Interviewer: A tryptophan in a loop, with charged residues nearby, marks this site on the tRNA nuclease CdiA C-terminal domain-containing protein from Adlercreutzia.

The target is: MKSKGVIIIEPGVDVWPHEERTAEALAASGMTVRFLRRQEGDHIRTPDVVVDGERWEMKSPQSSDMDKVRKTLRSALGQSRNIIFDSRRIKGVPDFKIERELRKQAEAIRQIRRLVFVNKKREVIDIK

The starting antibody Fv is: VH: QVQLQQSGPGLVKPSGTLSLTCAVSGASIISDDYWSWVRQSPGRGLEWIGGISGAGRTRYSPSLKSRVTMSVDQPKNQFSLHLTSVTAADTAVYYCARVESDYLYWGQGTLVTVSS VL: DIQLTQSPSSLSVSVGDRVTITCRASQAIGDDLAWYQQKPGKAPKLLLYAASNLESGVPSRFSGSGSGTDFTLTISSLQPEDFATYYCQHSSSRGFFGGGTKVEIK

This is the structural model for those sequences.
Amino acid sequence: MKSKGVIIIEPGVDVWPHEERTAEALAASGMTVRFLRRQEGDHIRTPDVVVDGERWEMKSPQSSDMDKVRKTLRSALGQSRNIIFDSRRIKGVPDFKIERELRKQAEAIRQIRRLVFVNKKREVIDIK
Amino acid sequence: QVQLQQSGPGLVKPSGTLSLTCAVSGASIISDDYWSWVRQSPGRGLEWIGGISGAGRTRYSPSLKSRVTMSVDQPKNQFSLHLTSVTAADTAVYYCARVESDYLYWGQGTLVTVSS
Amino acid sequence: DIQLTQSPSSLSVSVGDRVTITCRASQAIGDDLAWYQQKPGKAPKLLLYAASNLESGVPSRFSGSGSGTDFTLTISSLQPEDFATYYCQHSSSRGFFGGGTKVEIK
């Protein structure tokens, strides 16, 4: 299926498959996703990401522990107040439970400016 | 629930082409999952060969990329592996696998021997 | 690419022993680490995911820990059915595997 948005990867950037799949869902919803070269000396596993001209932090955790949703969001705040959370790799937990936890944490964590949820059906949902 | 049934010849001549097929039941191959081949030999352990999406997008191991092709047959709900120019070093048990949430769920394996 | 180094390569142990297997990643992978169990003549089977989560049906004597680069699989009291080879994997579409640890009867 032809995407309305685009994915742009700067030369030399190594994008992990799970990051690429998150970007594919965002692009399918009409967004432009750009992967930028990581800062030198940084141990951050995700590349720098710009979506529609703004910097975002993409997270796709694998843990089925809902307490780790809060930890993931707080860790992401170290990089950006704009957070993309993808549930594709969370095993054994339905999206409605994940979305409920994300909405709870978005209200509790004032520092989050924007929170976008990409669910297992690859739908892009604005949480905050 | 999801079952993977492998088929293909267990003996291949040197310089020939190794060809294996994995039939999927209990799930559609065009699902959001990824479909993979991994091989195992006594001296090399588990070695990822490559993977393919239901739409046909492929990724191959760099060490095998020049010799490997994978494909999906959506009507038959199957995916296939082709490895060309084989040598004795390609003798291994070949597994197909469903990659769900980046975890592997493996077929039963097919021993392929490369010998004259 | 990620390299995973397992140790030991083999263990000779008795039923009831506590078994610890390690896996070290060449760079930080968070908790994106899976463990597989392979019994002779069988395909590998998922045992733990996300470093510490047990797959459905896996006995509680199995546990996993670690984050970043250093991970462990522990069997608190080895049972006869636990004699197998154990593999760690960086859980990604690329399928990076450790070299395996064979747990054998003493």

How do they meet?

Designer: The light chain gathers around that tryptophan, W16, while both chains reach Q62, R89 and K91. All structures and changes in binding here are computed, not measured. H: and L: mark the binder's heavy and light chains, unprefixed residues are the target's, and numbering is sequential along each chain.

Interviewer: What does L:S91D do in CDR-L3?

Designer: It is predicted to be strongly deleterious. The serine hydrogen-bonds to Q62, and its backbone to R89. The mutant has no reliable modelled placement, so I can only infer that a carboxylate suits this polar spot less well than a small hydroxyl.

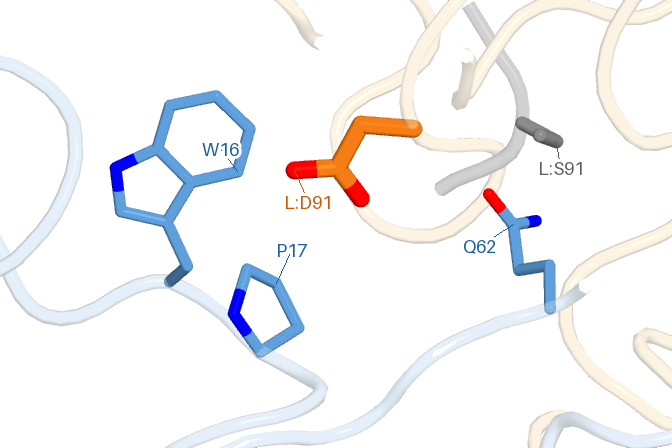
L:S91D near W16, P17 and Q62, with the old side chain gray, the new one orange and target residues blue. Dashes in these pictures mark polar contacts in a single prediction; the description keeps to bonds found in a majority of the models.

Interviewer: And H:D32Q, in CDR-H1?

Designer: That edit is predicted to be neutral. Glutamine still rests against R122 but gives up the salt bridges to R88 and R122 and a backbone hydrogen bond to R88. New links from H:R59 to D14 and the V15 backbone may compensate. The starting design stays.

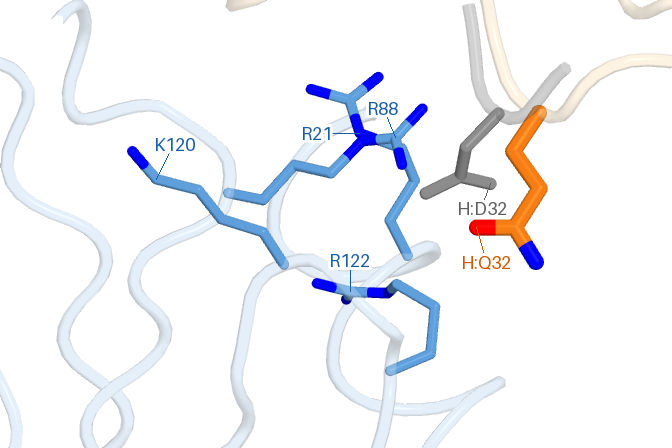
H:D32Q with R21, R88, K120 and R122.

Interviewer: How does L:N53I fare in CDR-L2?

Designer: Predicted binding is much weaker. The asparagine only grazes S63 and S64, and the mutant cannot be placed with confidence, so the contacts leave this unexplained. A hydrophobic, branched side chain may sit poorly beside those serines.

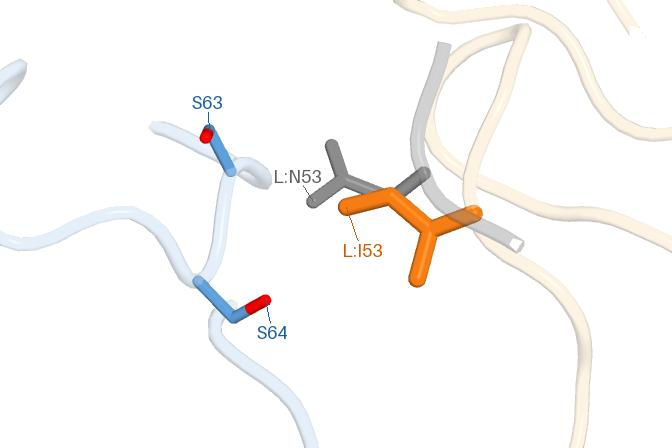
L:N53I beside S63 and S64.

Interviewer: What about L:D31N in CDR-L1?

Designer: Predicted affinity falls sharply. The aspartate forms a salt bridge with K68, on a target helix. Asparagine has a similar shape without the charge, which suggests that the charge matters, although the mutant's bound arrangement is uncertain.

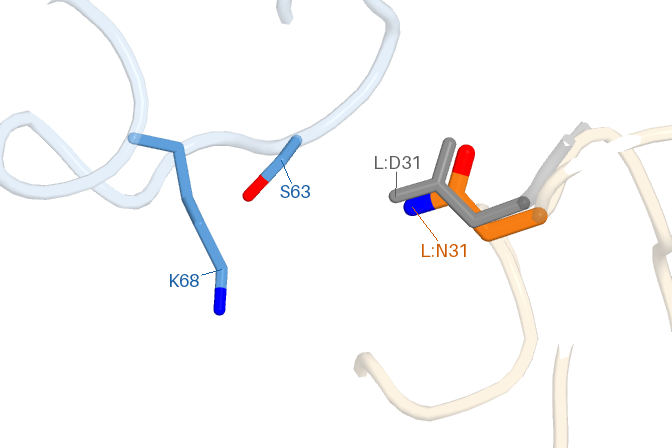
L:D31N with S63 and K68.

Interviewer: And L:I29D, in the same loop?

Designer: It brings a large predicted loss. The isoleucine has no lasting contact with the target, and the mutant yields no dependable complex. This position commonly supports the loop from within, so a charge might disturb its shape.

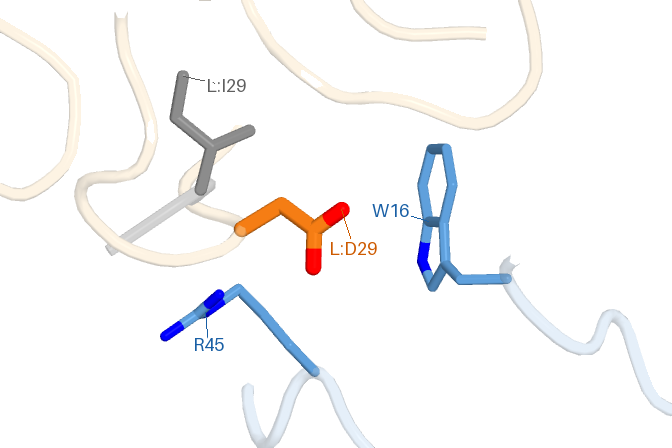
L:I29D laid onto the earlier design's pose, with W16 and R45.

Interviewer: What happens with H:Y103E + L:F96A, in CDR-H3 and CDR-L3?

Designer: The pair is predicted to be highly damaging. The tyrosine hydrogen-bonds to Q62 and lies against Q62 and K91, while the phenylalanine touches W16. Removing both rings probably costs packing, but the new contacts are unclear and neither edit can be blamed alone.

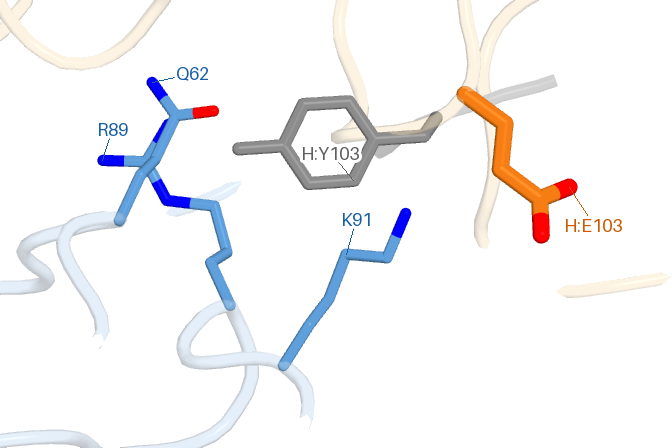
H:Y103E with Q62, R89 and K91.

Interviewer: What does H:S101Y do in CDR-H3?

Designer: It is predicted to be beneficial. The serine touches R89 and hydrogen-bonds to the R88 backbone. Tyrosine gives up that bond, keeps the one from its own backbone to Q62, and spreads across R89, I90 and K91. Arginine and lysine have long carbon stems, so this charged loop plausibly offers a ring a good surface. This mutant becomes the best design so far.

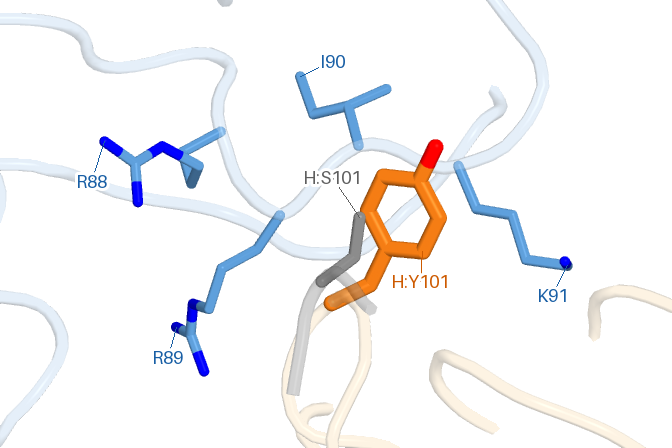
H:S101Y alongside R88, R89, I90 and K91.

Interviewer: From there, how does H:Y101D + H:Y103L compare?

Designer: Predicted binding is far weaker. Aspartate keeps the backbone bond to Q62 and the R89 contact, but exchanges I90 and K91 for a salt bridge with R88. Leucine retains K91 and loses Q62. Even with H:R59 gaining a bridge to D14, the added charge pairs seem not to repay the lost packing, though the edits cannot be separated.

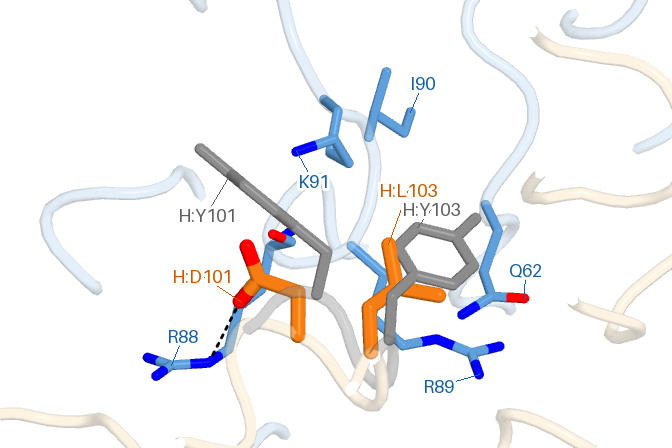
H:Y101D + H:Y103L with Q62, R88, R89, I90 and K91.

Interviewer: And H:S53R, in CDR-H2?

Designer: Predicted affinity rises. Serine makes no consistent contact, whereas arginine reaches a target helix, bridges to E20 and E24, and leans on R21. Pairing with the glutamates apparently outweighs having R21's positive charge close by. R21 also switches its salt bridge from H:D102 to H:D32, whose backbone now bonds to it. The edit joins H:S101Y in the best design so far.

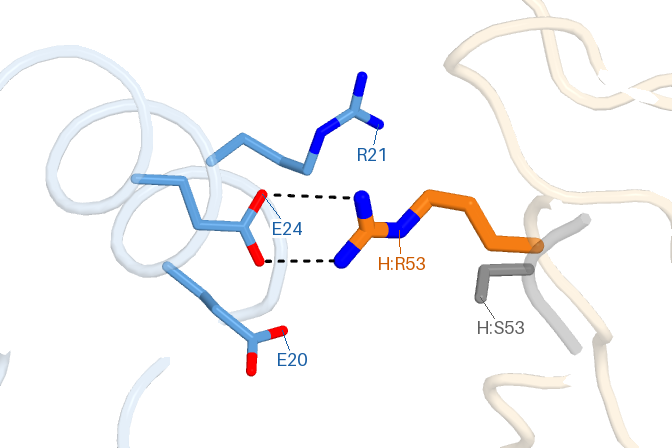
H:S53R with E20, R21 and E24.

Interviewer: What comes of H:Y103E + L:S93D?

Designer: A large predicted loss. Beforehand, H:Y103 touches Q62 and L:S93, in CDR-L3, touches P17; afterwards, no trustworthy arrangement emerges. Carboxylates are costly to strip of water against uncharged partners, which could apply to either edit.

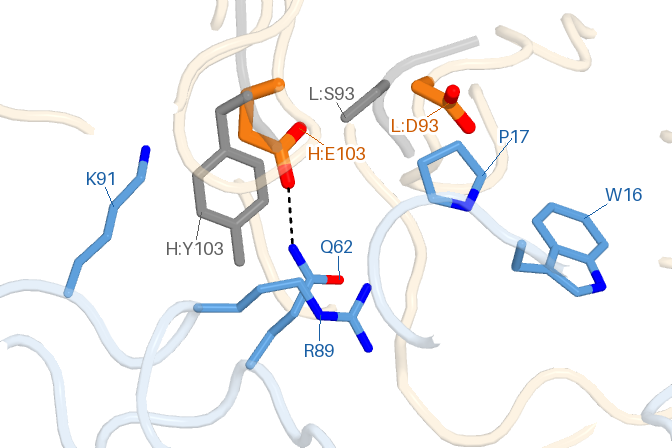
H:Y103E + L:S93D with W16, P17, Q62, R89 and K91.

Interviewer: How about H:Y103V + L:N53Y?

Designer: This mutant is predicted to be deleterious. Valine loses the Q62 contact. L:N53 by now hydrogen-bonds to D65 and the S64 backbone, and tyrosine trades those for bonding and packing with S63. The H:Y101 backbone also lets go of Q62, and L:A50 of S63. Together, the edits seem to loosen the fit along this target loop.

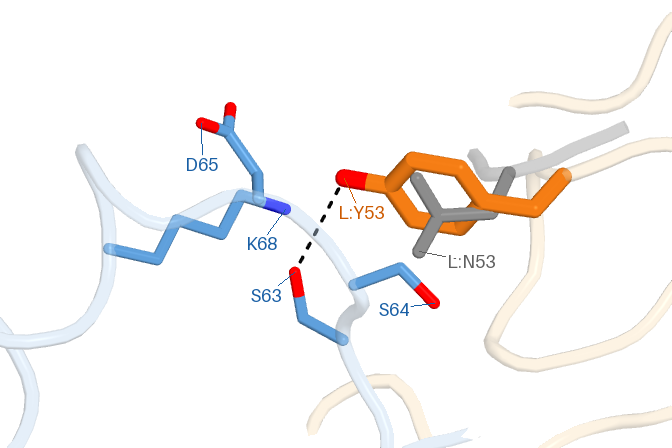
L:N53Y with S63, S64, D65 and K68.

Interviewer: And H:R53D + H:D102N?

Designer: Predicted affinity falls steeply. H:R53 pairs with E20 and E24, and H:D102, in CDR-H3, with R88 and R89. The mutant's position is unresolved, but one edit would face acids with an acid and the other removes the arginines' charged partner. Either could contribute.

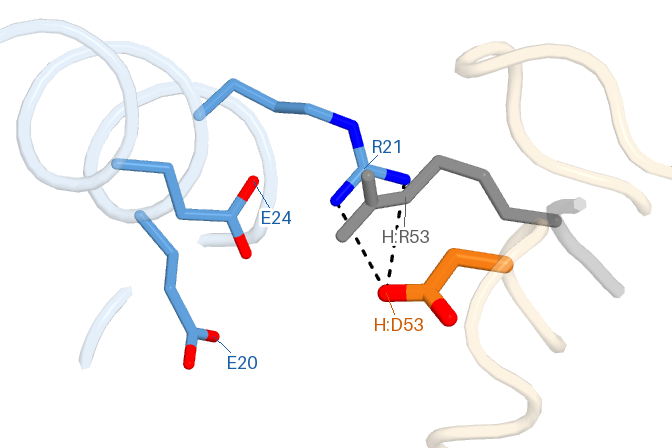
H:R53D with E20, R21 and E24.

Interviewer: What does L:A50Y do in CDR-L2?

Designer: It is predicted to be severely damaging. Alanine's methyl group already sits against Q62 and S63. There may be no room for a ring, though there is no convincing model of the mutant complex to confirm crowding.

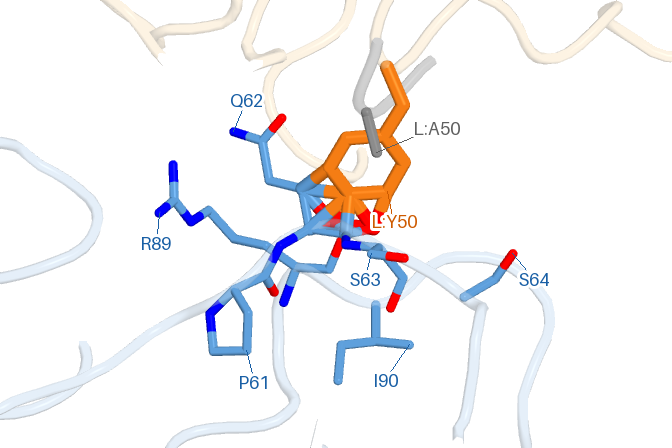
L:A50Y among P61, Q62, S63, S64, R89 and I90.

Interviewer: What about H:Y103M + L:R94H?

Designer: Together they give a predicted gain. Methionine only brushes Q62 and K91, where tyrosine rested on Q62. In CDR-L3, histidine keeps P17 but drops arginine's W16 contact and D14 salt bridge. Elsewhere, H:R59 takes up D14, and H:Y34 meets P17 and hydrogen-bonds to E20. Against that, H:D32 loses its bridge to R21, H:R53 its packing there, and L:D32 its packing with Q62. The benefit may come from the interface resettling, and neither edit earns it alone. Both are carried forward.

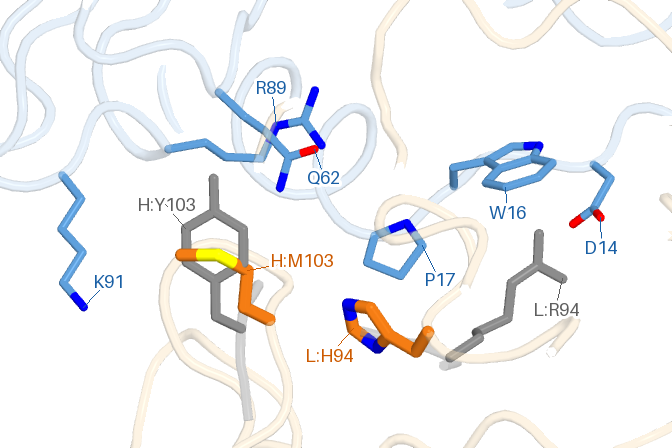
H:Y103M + L:R94H with D14, W16, P17, Q62, R89 and K91.

Interviewer: How does L:S92R fare in CDR-L3?

Designer: Predicted binding is weaker. Serine nestles against W16 and hydrogen-bonds to R89. Arginine keeps W16 and reaches H18, but the R89 bond goes, as does the bridge from H:R59 to D14. A long, positive side chain is probably a poor neighbor for R89.

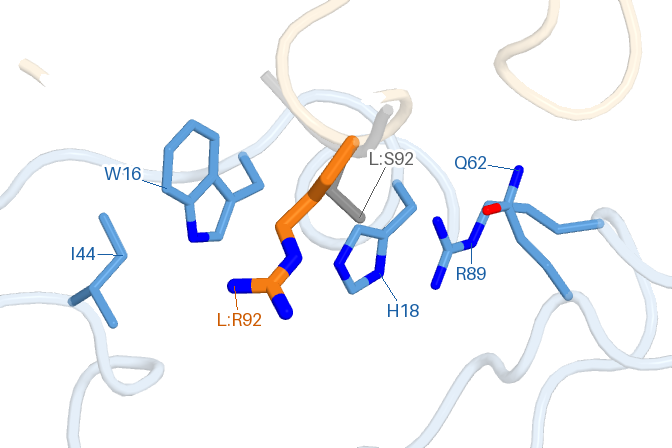
L:S92R with W16, H18, I44, Q62 and R89.

Interviewer: And L:E55I + L:S92D?

Designer: The combination is predicted to be strongly deleterious. Aspartate keeps W16, hydrogen-bonds to H18 and forms a salt bridge with R89, but isoleucine, in CDR-L2, abandons the bridge to K91. H:D32 and H:R53 regain contact with R21 while H:D33 loses it, and H:R59 releases V15 and E20. Losing the K91 pairing is a plausible cause, but the aspartate could also be shifting the interface.

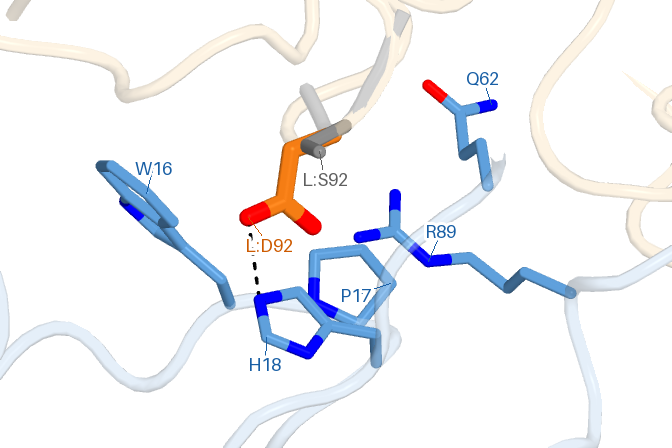
L:S92D with W16, P17, H18, Q62 and R89.

Interviewer: Which design is best overall?

Designer: The one carrying H:S53R + H:S101Y + H:Y103M + L:R94H. Its predicted binding is much stronger than the starting design's, and its interface is modelled with confidence.

Its sequence is: VH: QVQLQQSGPGLVKPSGTLSLTCAVSGASIISDDYWSWVRQSPGRGLEWIGGIRGAGRTRYSPSLKSRVTMSVDQPKNQFSLHLTSVTAADTAVYYCARVEYDMLYWGQGTLVTVSS VL: DIQLTQSPSSLSVSVGDRVTITCRASQAIGDDLAWYQQKPGKAPKLLLYAASNLESGVPSRFSGSGSGTDFTLTISSLQPEDFATYYCQHSSSHGFFGGGTKVEIK

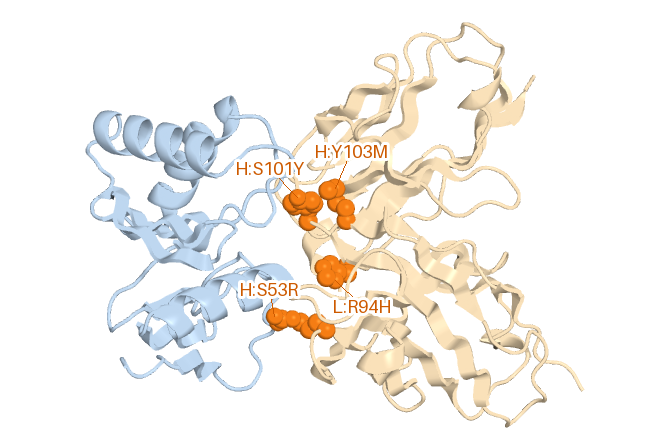
The whole final complex, with the target pale blue, the binder pale orange and side chains that differ from the start as orange spheres.

Interviewer: What does this target want from a binder?

Designer: The predictions favor matching charge patch by patch. Arginines at H:53, H:57 and H:59 serve the acidic group of D14, E20 and E24. Acids serve the basic residues: L:D31 at K68, L:D32 and H:D102 at R89, L:E55 at K91, and H:D33 and H:D102 at R21.

They also favor tyrosine at H:101, lying across R89, I90 and K91, and compact residues along the loop from Q62 to D65: alanine at L:50, asparagine at L:53 and serine at L:91. CDR-L3 covers W16 and P17, with serine at L:92 also bonding to R89. Methionine at H:103 and histidine at L:94 are supported only as a pair.

They argue against bulk at L:50, isoleucine at L:53, arginine at L:92, neutralizing L:D31, and aspartate at L:29 or L:91. A nearby arginine is not reason enough to add an acid, since mutants with new salt bridges to R88 or R89 still show predicted losses when other contacts go.